A tyrosine on one strand of the target, a cyclophilin-like fold protein from Staphylococcus, lay against CDR-H2 of the starting antibody Fv. All structures and binding effects described here were computed, and however believable they seem, none was measured.

Target: MELTMKEINNNEKYHNFSQNFSTNPQFMKQINKGDIMLYQDNCLVIFYKDFKTNIKYTPIGKINNMENLGIINHSSEITVSFKI

Starting Fv: VH: DVQLQESGPSLVKPSQTLSLTCSVTGDSVEKQYWSWIRKFPGNRLEYMGFVLYGDGPIYNPSLKSRISITRDTSKNQYYLDLNSVTTEDTATYYCANVNLEYWGQGTLVTVSA VL: DIVLTQSPATLSVTPGNSVSLSCRASQSVDDFLHWYQQKSHESPRLLIKYASTLESGIPSRFSGSGSGTDFTLSINSVETEDFGMYFCQQSYTNPQTFGGGTKLEIK

Backbone model:
Amino acid sequence: MELTMKEINNNEKYHNFSQNFSTNPQFMKQINKGDIMLYQDNCLVIFYKDFKTNIKYTPIGKINNMENLGIINHSSEITVSFKI
Amino acid sequence: DVQLQESGPSLVKPSQTLSLTCSVTGDSVEKQYWSWIRKFPGNRLEYMGFVLYGDGPIYNPSLKSRISITRDTSKNQYYLDLNSVTTEDTATYYCANVNLEYWGQGTLVTVSA
Amino acid sequence: DIVLTQSPATLSVTPGNSVSLSCRASQSVDDFLHWYQQKSHESPRLLIKYASTLESGIPSRFSGSGSGTDFTLSINSVETEDFGMYFCQQSYTNPQTFGGGTKLEIK
Repeated sequence: MELTMKEINNNEKYHNFSQNFSTNPQFMKQINKGDIMLYQDNCLVIFYKDFKTNIKYTPIGKINNMENLGIINHSSEITVSFKI
Repeated sequence: DVQLQESGPSLVKPSQTLSLTCSVTGDSVEKQYWSWIRKFPGNRLEYMGFVLYGDGPIYNPSLKSRISITRDTSKNQYYLDLNSVTTEDTATYYCANVNLEYWGQGTLVTVSA
Repeated sequence: DIVLTQSPATLSVTPGNSVSLSCRASQSVDDFLHWYQQKSHESPRLLIKYASTLESGIPSRFSGSGSGTDFTLSINSVETEDFGMYFCQQSYTNPQTFGGGTKLEIK
């Protein structure tokens, strides 16, 4: 699966799906670089900085590829490939 | 650097829709999370709602059937629509980012027949 | 909704003295409690975020403390420009809510 991710807040990239997913919203309080979260039921978010937040997310996973995180910081849009 | 300015009518009749614009300069409207807050006579502040990630708004439940917050990236603006207003919606309306670090100057909207 | 109760409603102080303003939440908001100043004819100004973190550009005579339900804004050696309204605000749950405010006025 290949997704085009948009920049927001100088911390994260997001993609809005046209379908909804199951959620388990949690107060994360601390976001860490590489975290992957679902906002509400259709917005996938990839974070590329550490920061504190009051937004609830459903945890999805975490990216461990450090090389691509630098590219994320310098791009307004990126295309991300996910393997199932 | 970031500046916010509210604009819109100062007088709205009951049962109409209150529509306000926030013009953003010094940053792109799609690069921040944006909110609306209002201050009633008597110094009571109410957080009306905010929008995240393009289409994921979070509204104050007391307003959820009446409120809409939208944006237009080509104009670098975002908007408040409040339907079916009453005199109890008379307030000063502020636009701000979601963390309330940057505030507009506020615009008084009076709802009167 | 989480109710924030600020006390006192009005606080009269002579410049140079120190004051403390209270904010009590009806249930825990952890440290998601923020403080604002609003002077006449101005927009609110963020002073303290997350209970105790001083916002950039705010004088160090302002400080915040507390967690959970009881929070305090302290102003050491009040200056004449400090008079005005002070509000607390919680961002822990939707709807986000504000306290009723404390008016700081010259004695």

Binder residues are marked HC (heavy chain) or LC (light chain) and numbered sequentially along each chain. That tyrosine, target Tyr39, belonged to a largely hydrophobic patch with Ile8, Tyr14 and Ile55, which the HC covered. The LC met target loops bearing Phe27, Lys29, Lys52 and Asn54.

Step 1 combined HC Val98Lys with LC Ser91Thr, and the modelled interaction got much stronger. In CDR-H3, valine had made no stable contact, whereas the longer lysine hydrogen-bonded to target Asn54 and lay against Ile55. The threonine in CDR-L3 kept the backbone hydrogen bond to target Asn54 and added packing there. Either swap could have contributed, and both entered the working design.

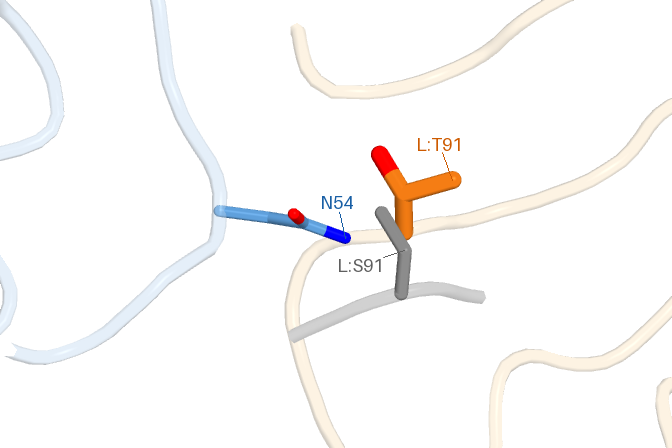
LC Ser91Thr beside target Asn54, with the old side chain in gray, the new in orange and the target in blue. Only one of the repeated predictions is pictured each time, with dashes for its possible hydrogen bonds; a bond that most other predictions lack is treated as absent in the text.

Step 2, HC Glu30Arg/Lys31Arg, was strongly disfavored by the calculation. In CDR-H1, position 30 only grazed the target either way, while HC Arg31 kept the backbone bond to target Asn9 and added a hydrogen bond to Asn10. LC Tyr50 lost its bond to the backbone of target Lys52. These small shifts hardly explained so large a drop, and the pair was discarded.

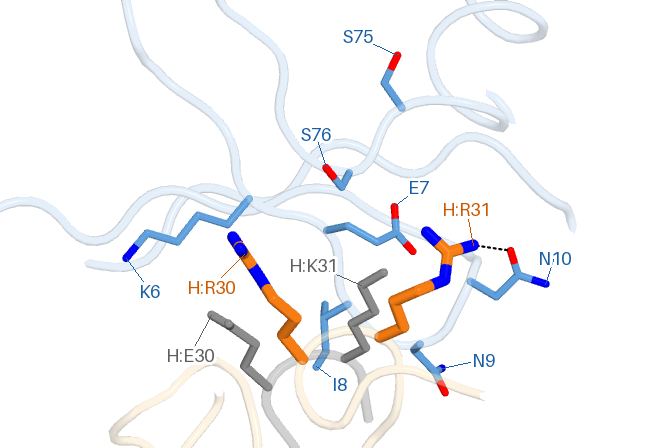
HC Glu30Arg/Lys31Arg near target Glu7, Ile8, Asn9, Asn10 and Ser76.

With HC Tyr53Leu/Gly54Glu and LC Tyr50Trp, step 3 was expected to give a much weaker binder. Leucine still touched target Ile8, Tyr14 and Tyr39, but gave up the tyrosine's reach to Cys43 and Val45 and its hydrogen bonds to Glu12, Tyr57 and Asn16. The glutamate merely brushed target Asn16, and the tryptophan in CDR-L2 traded the bond to target Lys52 for contact with Thr53. Perhaps nothing in this combination made up for the lost bonds; it was dropped.

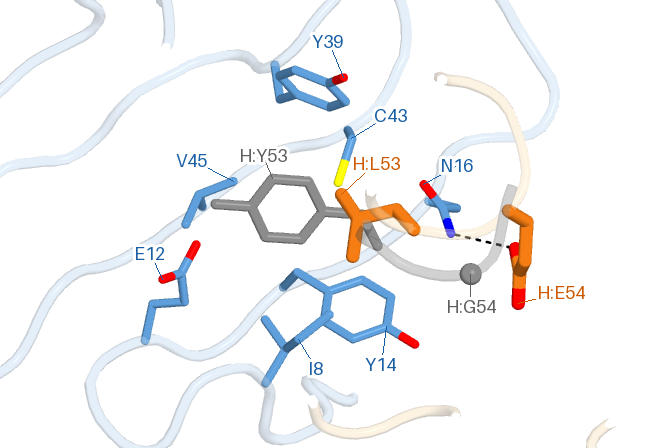
HC Tyr53Leu/Gly54Glu among target Ile8, Glu12, Tyr14, Asn16 and Tyr39.

In step 4, HC Lys98Thr and LC Asp30Ser/Thr91Ser weakened the modelled interaction sharply. HC Thr98 no longer reached target Asn54 or Ile55, LC Ser30 lost the salt bridge to target Lys29, and LC Ser91 retained only its backbone bond. Each smaller side chain shed something, so the cost may have been shared. The step 1 design stayed.

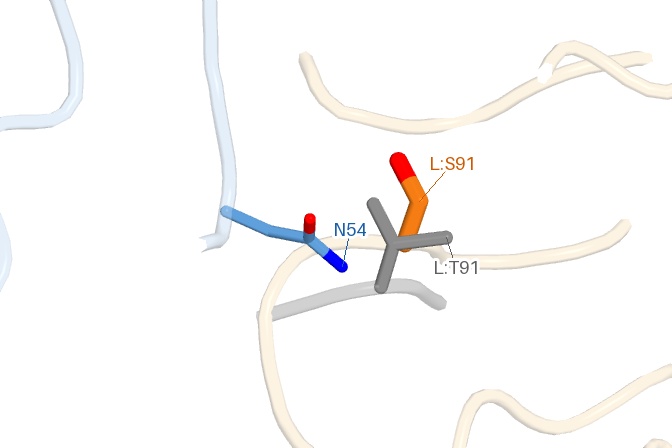
LC Thr91Ser next to target Asn54.

Step 5 introduced HC Gln32Arg/Gly56Asn and LC Gln96Glu, which the calculation favored. LC Glu96 turned a glancing contact with target Asn54 into a hydrogen bond, plausibly because a carboxylate is a good acceptor for an amide. HC Asn56 rested against target Tyr39 in place of glycine's backbone bond, and HC position 32 remained peripheral. All three swaps were carried forward.

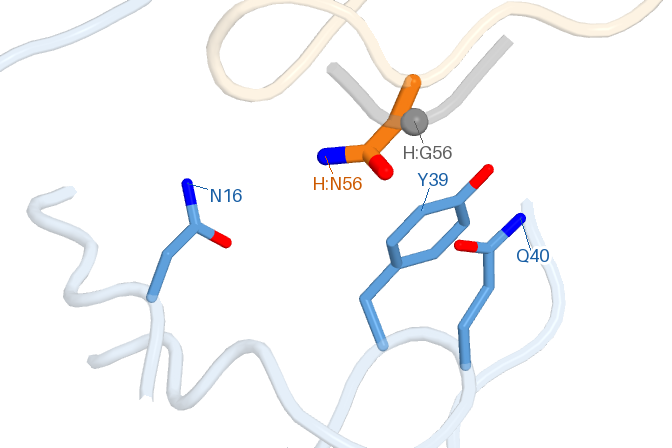
HC Gly56Asn with target Asn16, Tyr39 and Gln40.

HC Tyr33Lys/Phe50Tyr and LC Thr91Ser followed in step 6, and the modelled interaction got weaker. HC Lys33 kept the packing against target Ile8, Asn9 and Ile55 and replaced a hydrogen bond to Glu12 with a salt bridge. The other swaps left their contacts unchanged. Placing a charge between isoleucines may have cost more than the bridge returned, and the set was not kept.

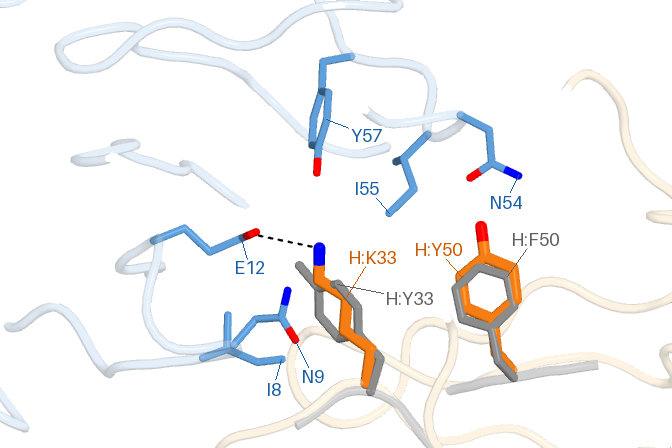
HC Tyr33Lys/Phe50Tyr near target Ile8, Asn9, Glu12 and Ile55.

Step 7 tried HC Lys31Arg/Ile58Thr with LC Tyr92Asp, giving what was expected to be a weaker binder. The arginine added packing against target Glu7, and the threonine hydrogen-bonded to target Tyr39. LC Asp92 formed a salt bridge with target Lys29, where tyrosine had both packed and hydrogen-bonded, and HC Leu52 slipped off target Ile55. Lost packing possibly outweighed the polar gains. The working design remained that of step 5.

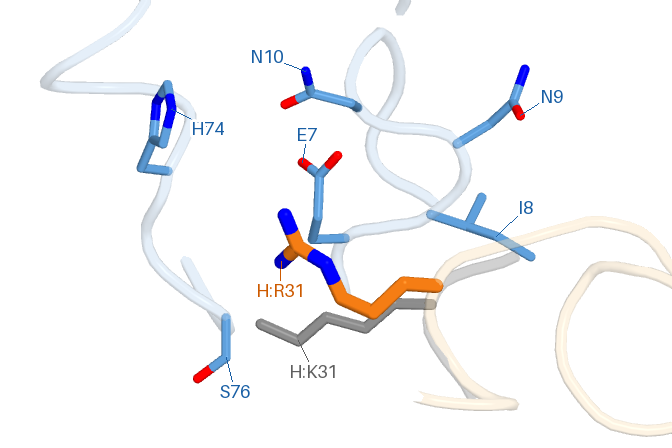
HC Lys31Arg alongside target Glu7, Asn9 and Ser76.

Step 8, HC Lys31Arg/Leu52Asp/Tyr53His, made the modelled interaction stronger. Arginine again lay against target Glu7, while HC Asp52 gave up leucine's contact with target Ile55 and hydrogen-bonded to Tyr39, whose hydroxyl is a natural partner for a carboxylate. HC Tyr33 lost its bond to target Glu12 but gained a backbone bond to Asn9. Histidine kept only the contacts leucine had made in step 3, so the wider network of HC Tyr53 was dispensable in this setting. This became the working design.

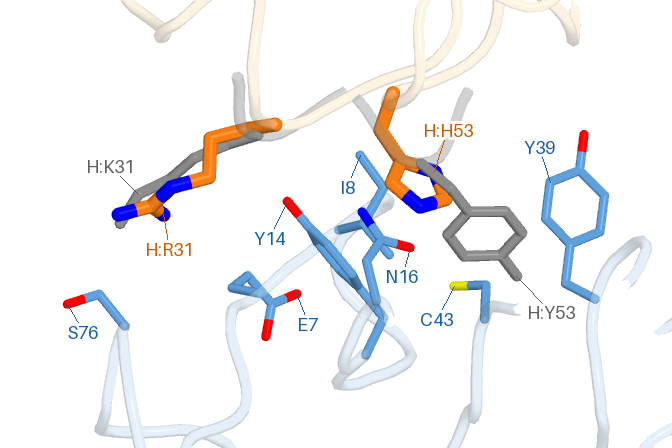
HC Lys31Arg/Tyr53His with target Glu7, Ile8, Tyr14 and Tyr39.

HC Pro57Thr and LC Asn94Phe, in step 9, left the modelled interaction about the same. Neither position engaged the target consistently before or after. Packing appeared elsewhere, between HC Tyr33 and target Tyr39 and between LC Tyr92 and target Lys29, without evident benefit. Neither swap was adopted here.

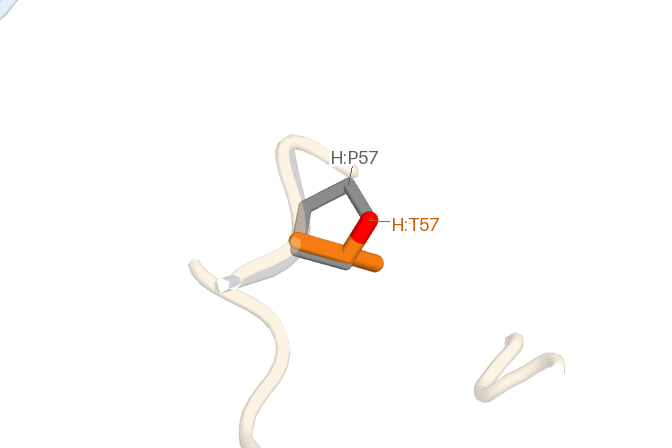
HC Pro57Thr, with no target residue near enough to draw.

Step 10 brought HC Arg31Ser/Asp52Leu and LC Thr91Ser, and the calculation disfavored them heavily. HC Ser31 held the backbone bond to target Asn9 but fell short of Glu7. Leucine regained target Ile55 at the price of the hydrogen bond to Tyr39, while LC Ser91 kept its backbone bond. Hydrogen bonds from HC Tyr33 and His53 to target Glu12 apparently could not offset undoing much of step 8, and the variant was set aside.

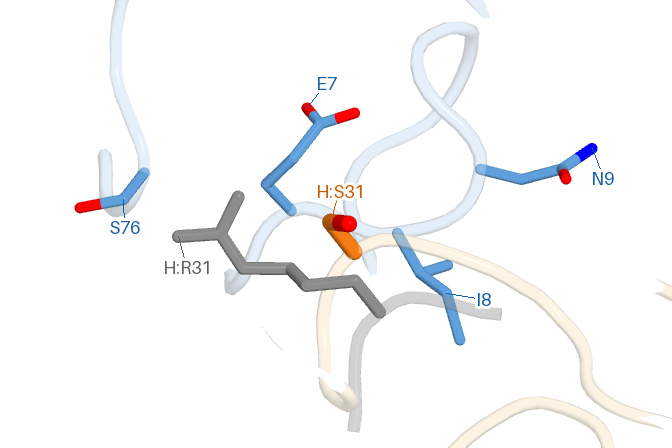
HC Arg31Ser beside target Glu7, Ile8, Asn9 and Ser76.

After HC Tyr33Trp/Asp52Val and LC Phe32Met in step 11, the modelled interaction was far weaker. Tryptophan preserved the tyrosine's contacts and also reached target Tyr39, but valine could not hydrogen-bond to that residue. Methionine in CDR-L1 lost target Thr53, and HC Lys98 came away from target Ile55. The result was consistent with a useful role for HC Asp52, without isolating it. Nothing was retained.

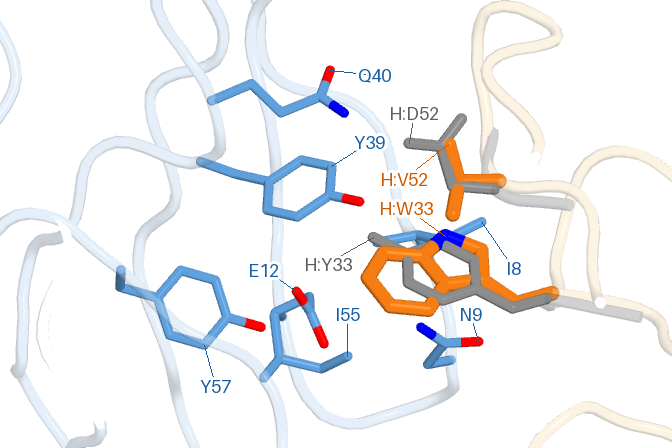
HC Tyr33Trp/Asp52Val among target Ile8, Asn9, Tyr39 and Ile55.

Step 12 paired HC Asn56Met/Lys98Tyr with LC Asp30Phe/Thr91Asp, and a much weaker binder was expected. HC Tyr98 and LC Asp91 reproduced their predecessors' contacts. However, methionine lost the hydrogen bond that HC Asn56 had by then formed with target Gln40, phenylalanine reduced the salt bridge with target Lys29 to packing, and LC Glu96 let go of target Asn54. These polar losses were a likely cause, and the step 8 design stood.

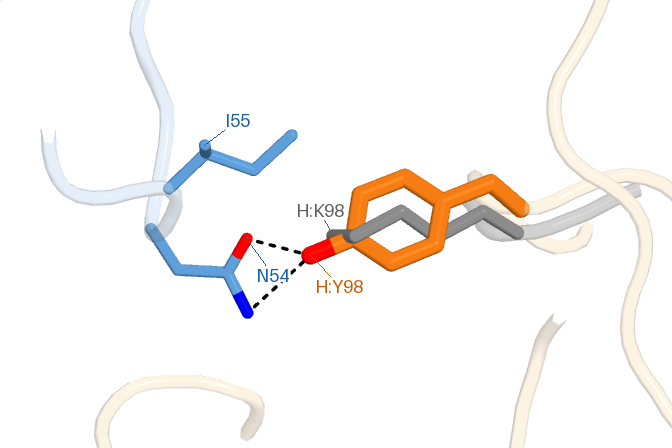
HC Lys98Tyr next to target Asn54 and Ile55.

In step 13, HC His53Met/Gly54Asn/Ile58Phe and LC Asn94Phe were favored by the calculation. Methionine, flexible and nonpolar, took over the contacts with target Ile8, Tyr14 and Tyr39. HC Asn54 hydrogen-bonded to target Asn16, where glycine had made no lasting contact. HC Phe58 only skimmed the target and LC Phe94 stayed clear, although LC Tyr92 regained packing against target Lys29. The gain may have come from the methionine and asparagine, but all four swaps joined the working design together.

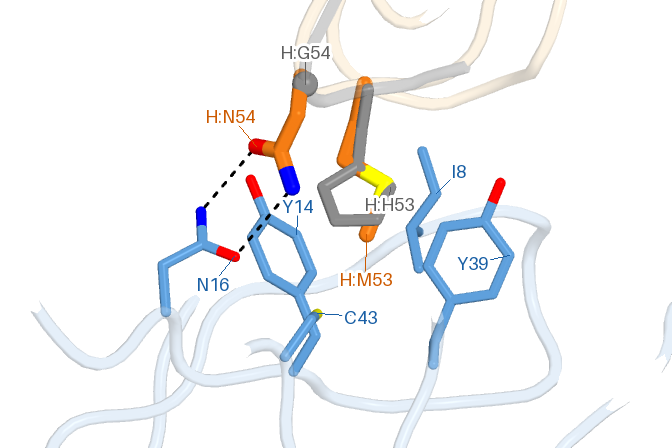
HC His53Met/Gly54Asn with target Ile8, Tyr14, Asn16 and Tyr39.

Step 14, HC Arg32Lys/Asp52Leu/Asn54Gly with LC Asp31Ser, was disfavored by a wide margin in the calculation. The variant could not be placed reliably on the target, so its contacts were unknown. The swaps removed side chains that had hydrogen-bonded to target Tyr39 and Asn16 and formed a salt bridge with Lys52, which may have left too little to anchor it. They were discarded.

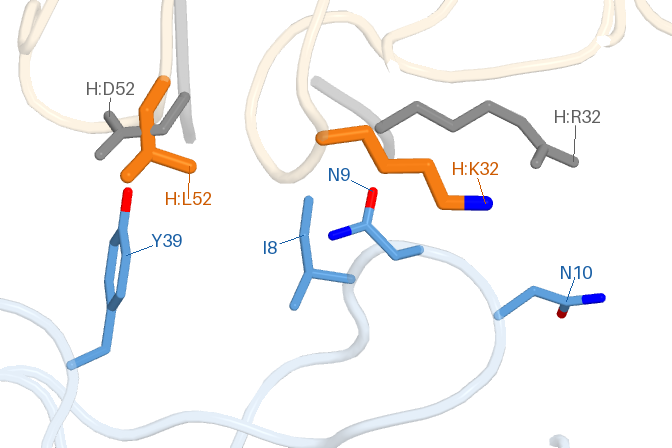
HC Arg32Lys/Asp52Leu laid onto the earlier design's pose, near target Ile8, Asn9, Asn10 and Tyr39.

With HC Met53Tyr/Lys98Tyr in step 15, the modelled interaction got weaker. Both tyrosines kept the existing contacts, HC Tyr53 adding target Cys43 and HC Tyr98 adding packing against target Asn54. Meanwhile HC Tyr33 lost target Ile8 and its backbone bond to Asn9, and LC Tyr92 lost target Lys29. The bulkier rings may have disturbed the fit elsewhere, and neither was kept.

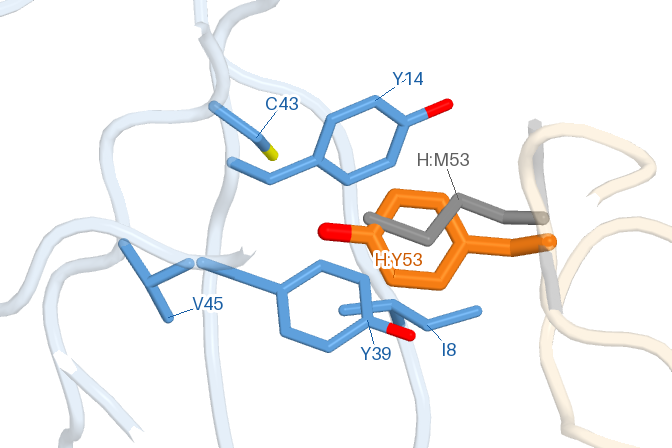
HC Met53Tyr among target Ile8, Tyr14, Tyr39, Cys43 and Val45.

The best design overall was that of step 13, which accumulated the swaps from steps 1, 5, 8 and 13. Its interface was confidently predicted, and it was expected to be a much stronger binder than the starting Fv.

Final Fv: VH: DVQLQESGPSLVKPSQTLSLTCSVTGDSVERRYWSWIRKFPGNRLEYMGFVDMNDNPFYNPSLKSRISITRDTSKNQYYLDLNSVTTEDTATYYCANKNLEYWGQGTLVTVSA VL: DIVLTQSPATLSVTPGNSVSLSCRASQSVDDFLHWYQQKSHESPRLLIKYASTLESGIPSRFSGSGSGTDFTLSINSVETEDFGMYFCQQTYTFPETFGGGTKLEIK

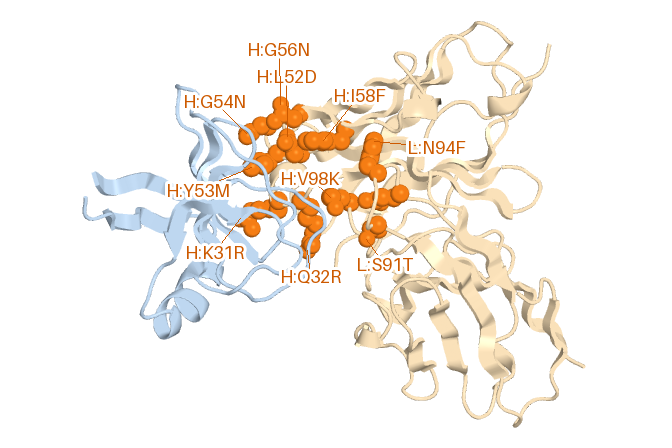
The whole final complex, with the target in pale blue, the binder in pale orange and side chains that differ from the start as orange spheres.

The predictions favored hydrophobic packing bordered by well-matched polar groups, though no swap was tested alone. Over target Ile8, Tyr14, Tyr39 and Ile55, that meant an aromatic HC Tyr33 and a medium-sized HC Met53. Beside them, HC Asp52 and HC Asn54 supplied hydrogen bonds to target Tyr39 and Asn16, and a long HC Arg31 lay against target Glu7 while its backbone held Asn9. Target Asn54 was best met by HC Lys98, LC Glu96 and the backbone of LC Thr91. Around target Lys29 and Lys52, the favored designs kept acidic LC Asp30 and Asp31, flanked by aromatic LC Phe32, Tyr50 and Tyr92.

The predictions argued against combinations that removed those acids, made HC position 52 nonpolar again, replaced HC Lys98, or put charges in place of the rings at HC 33 and LC 92. Extra bulk or a new salt bridge was not enough to make a design favored, particularly when established contacts were lost elsewhere.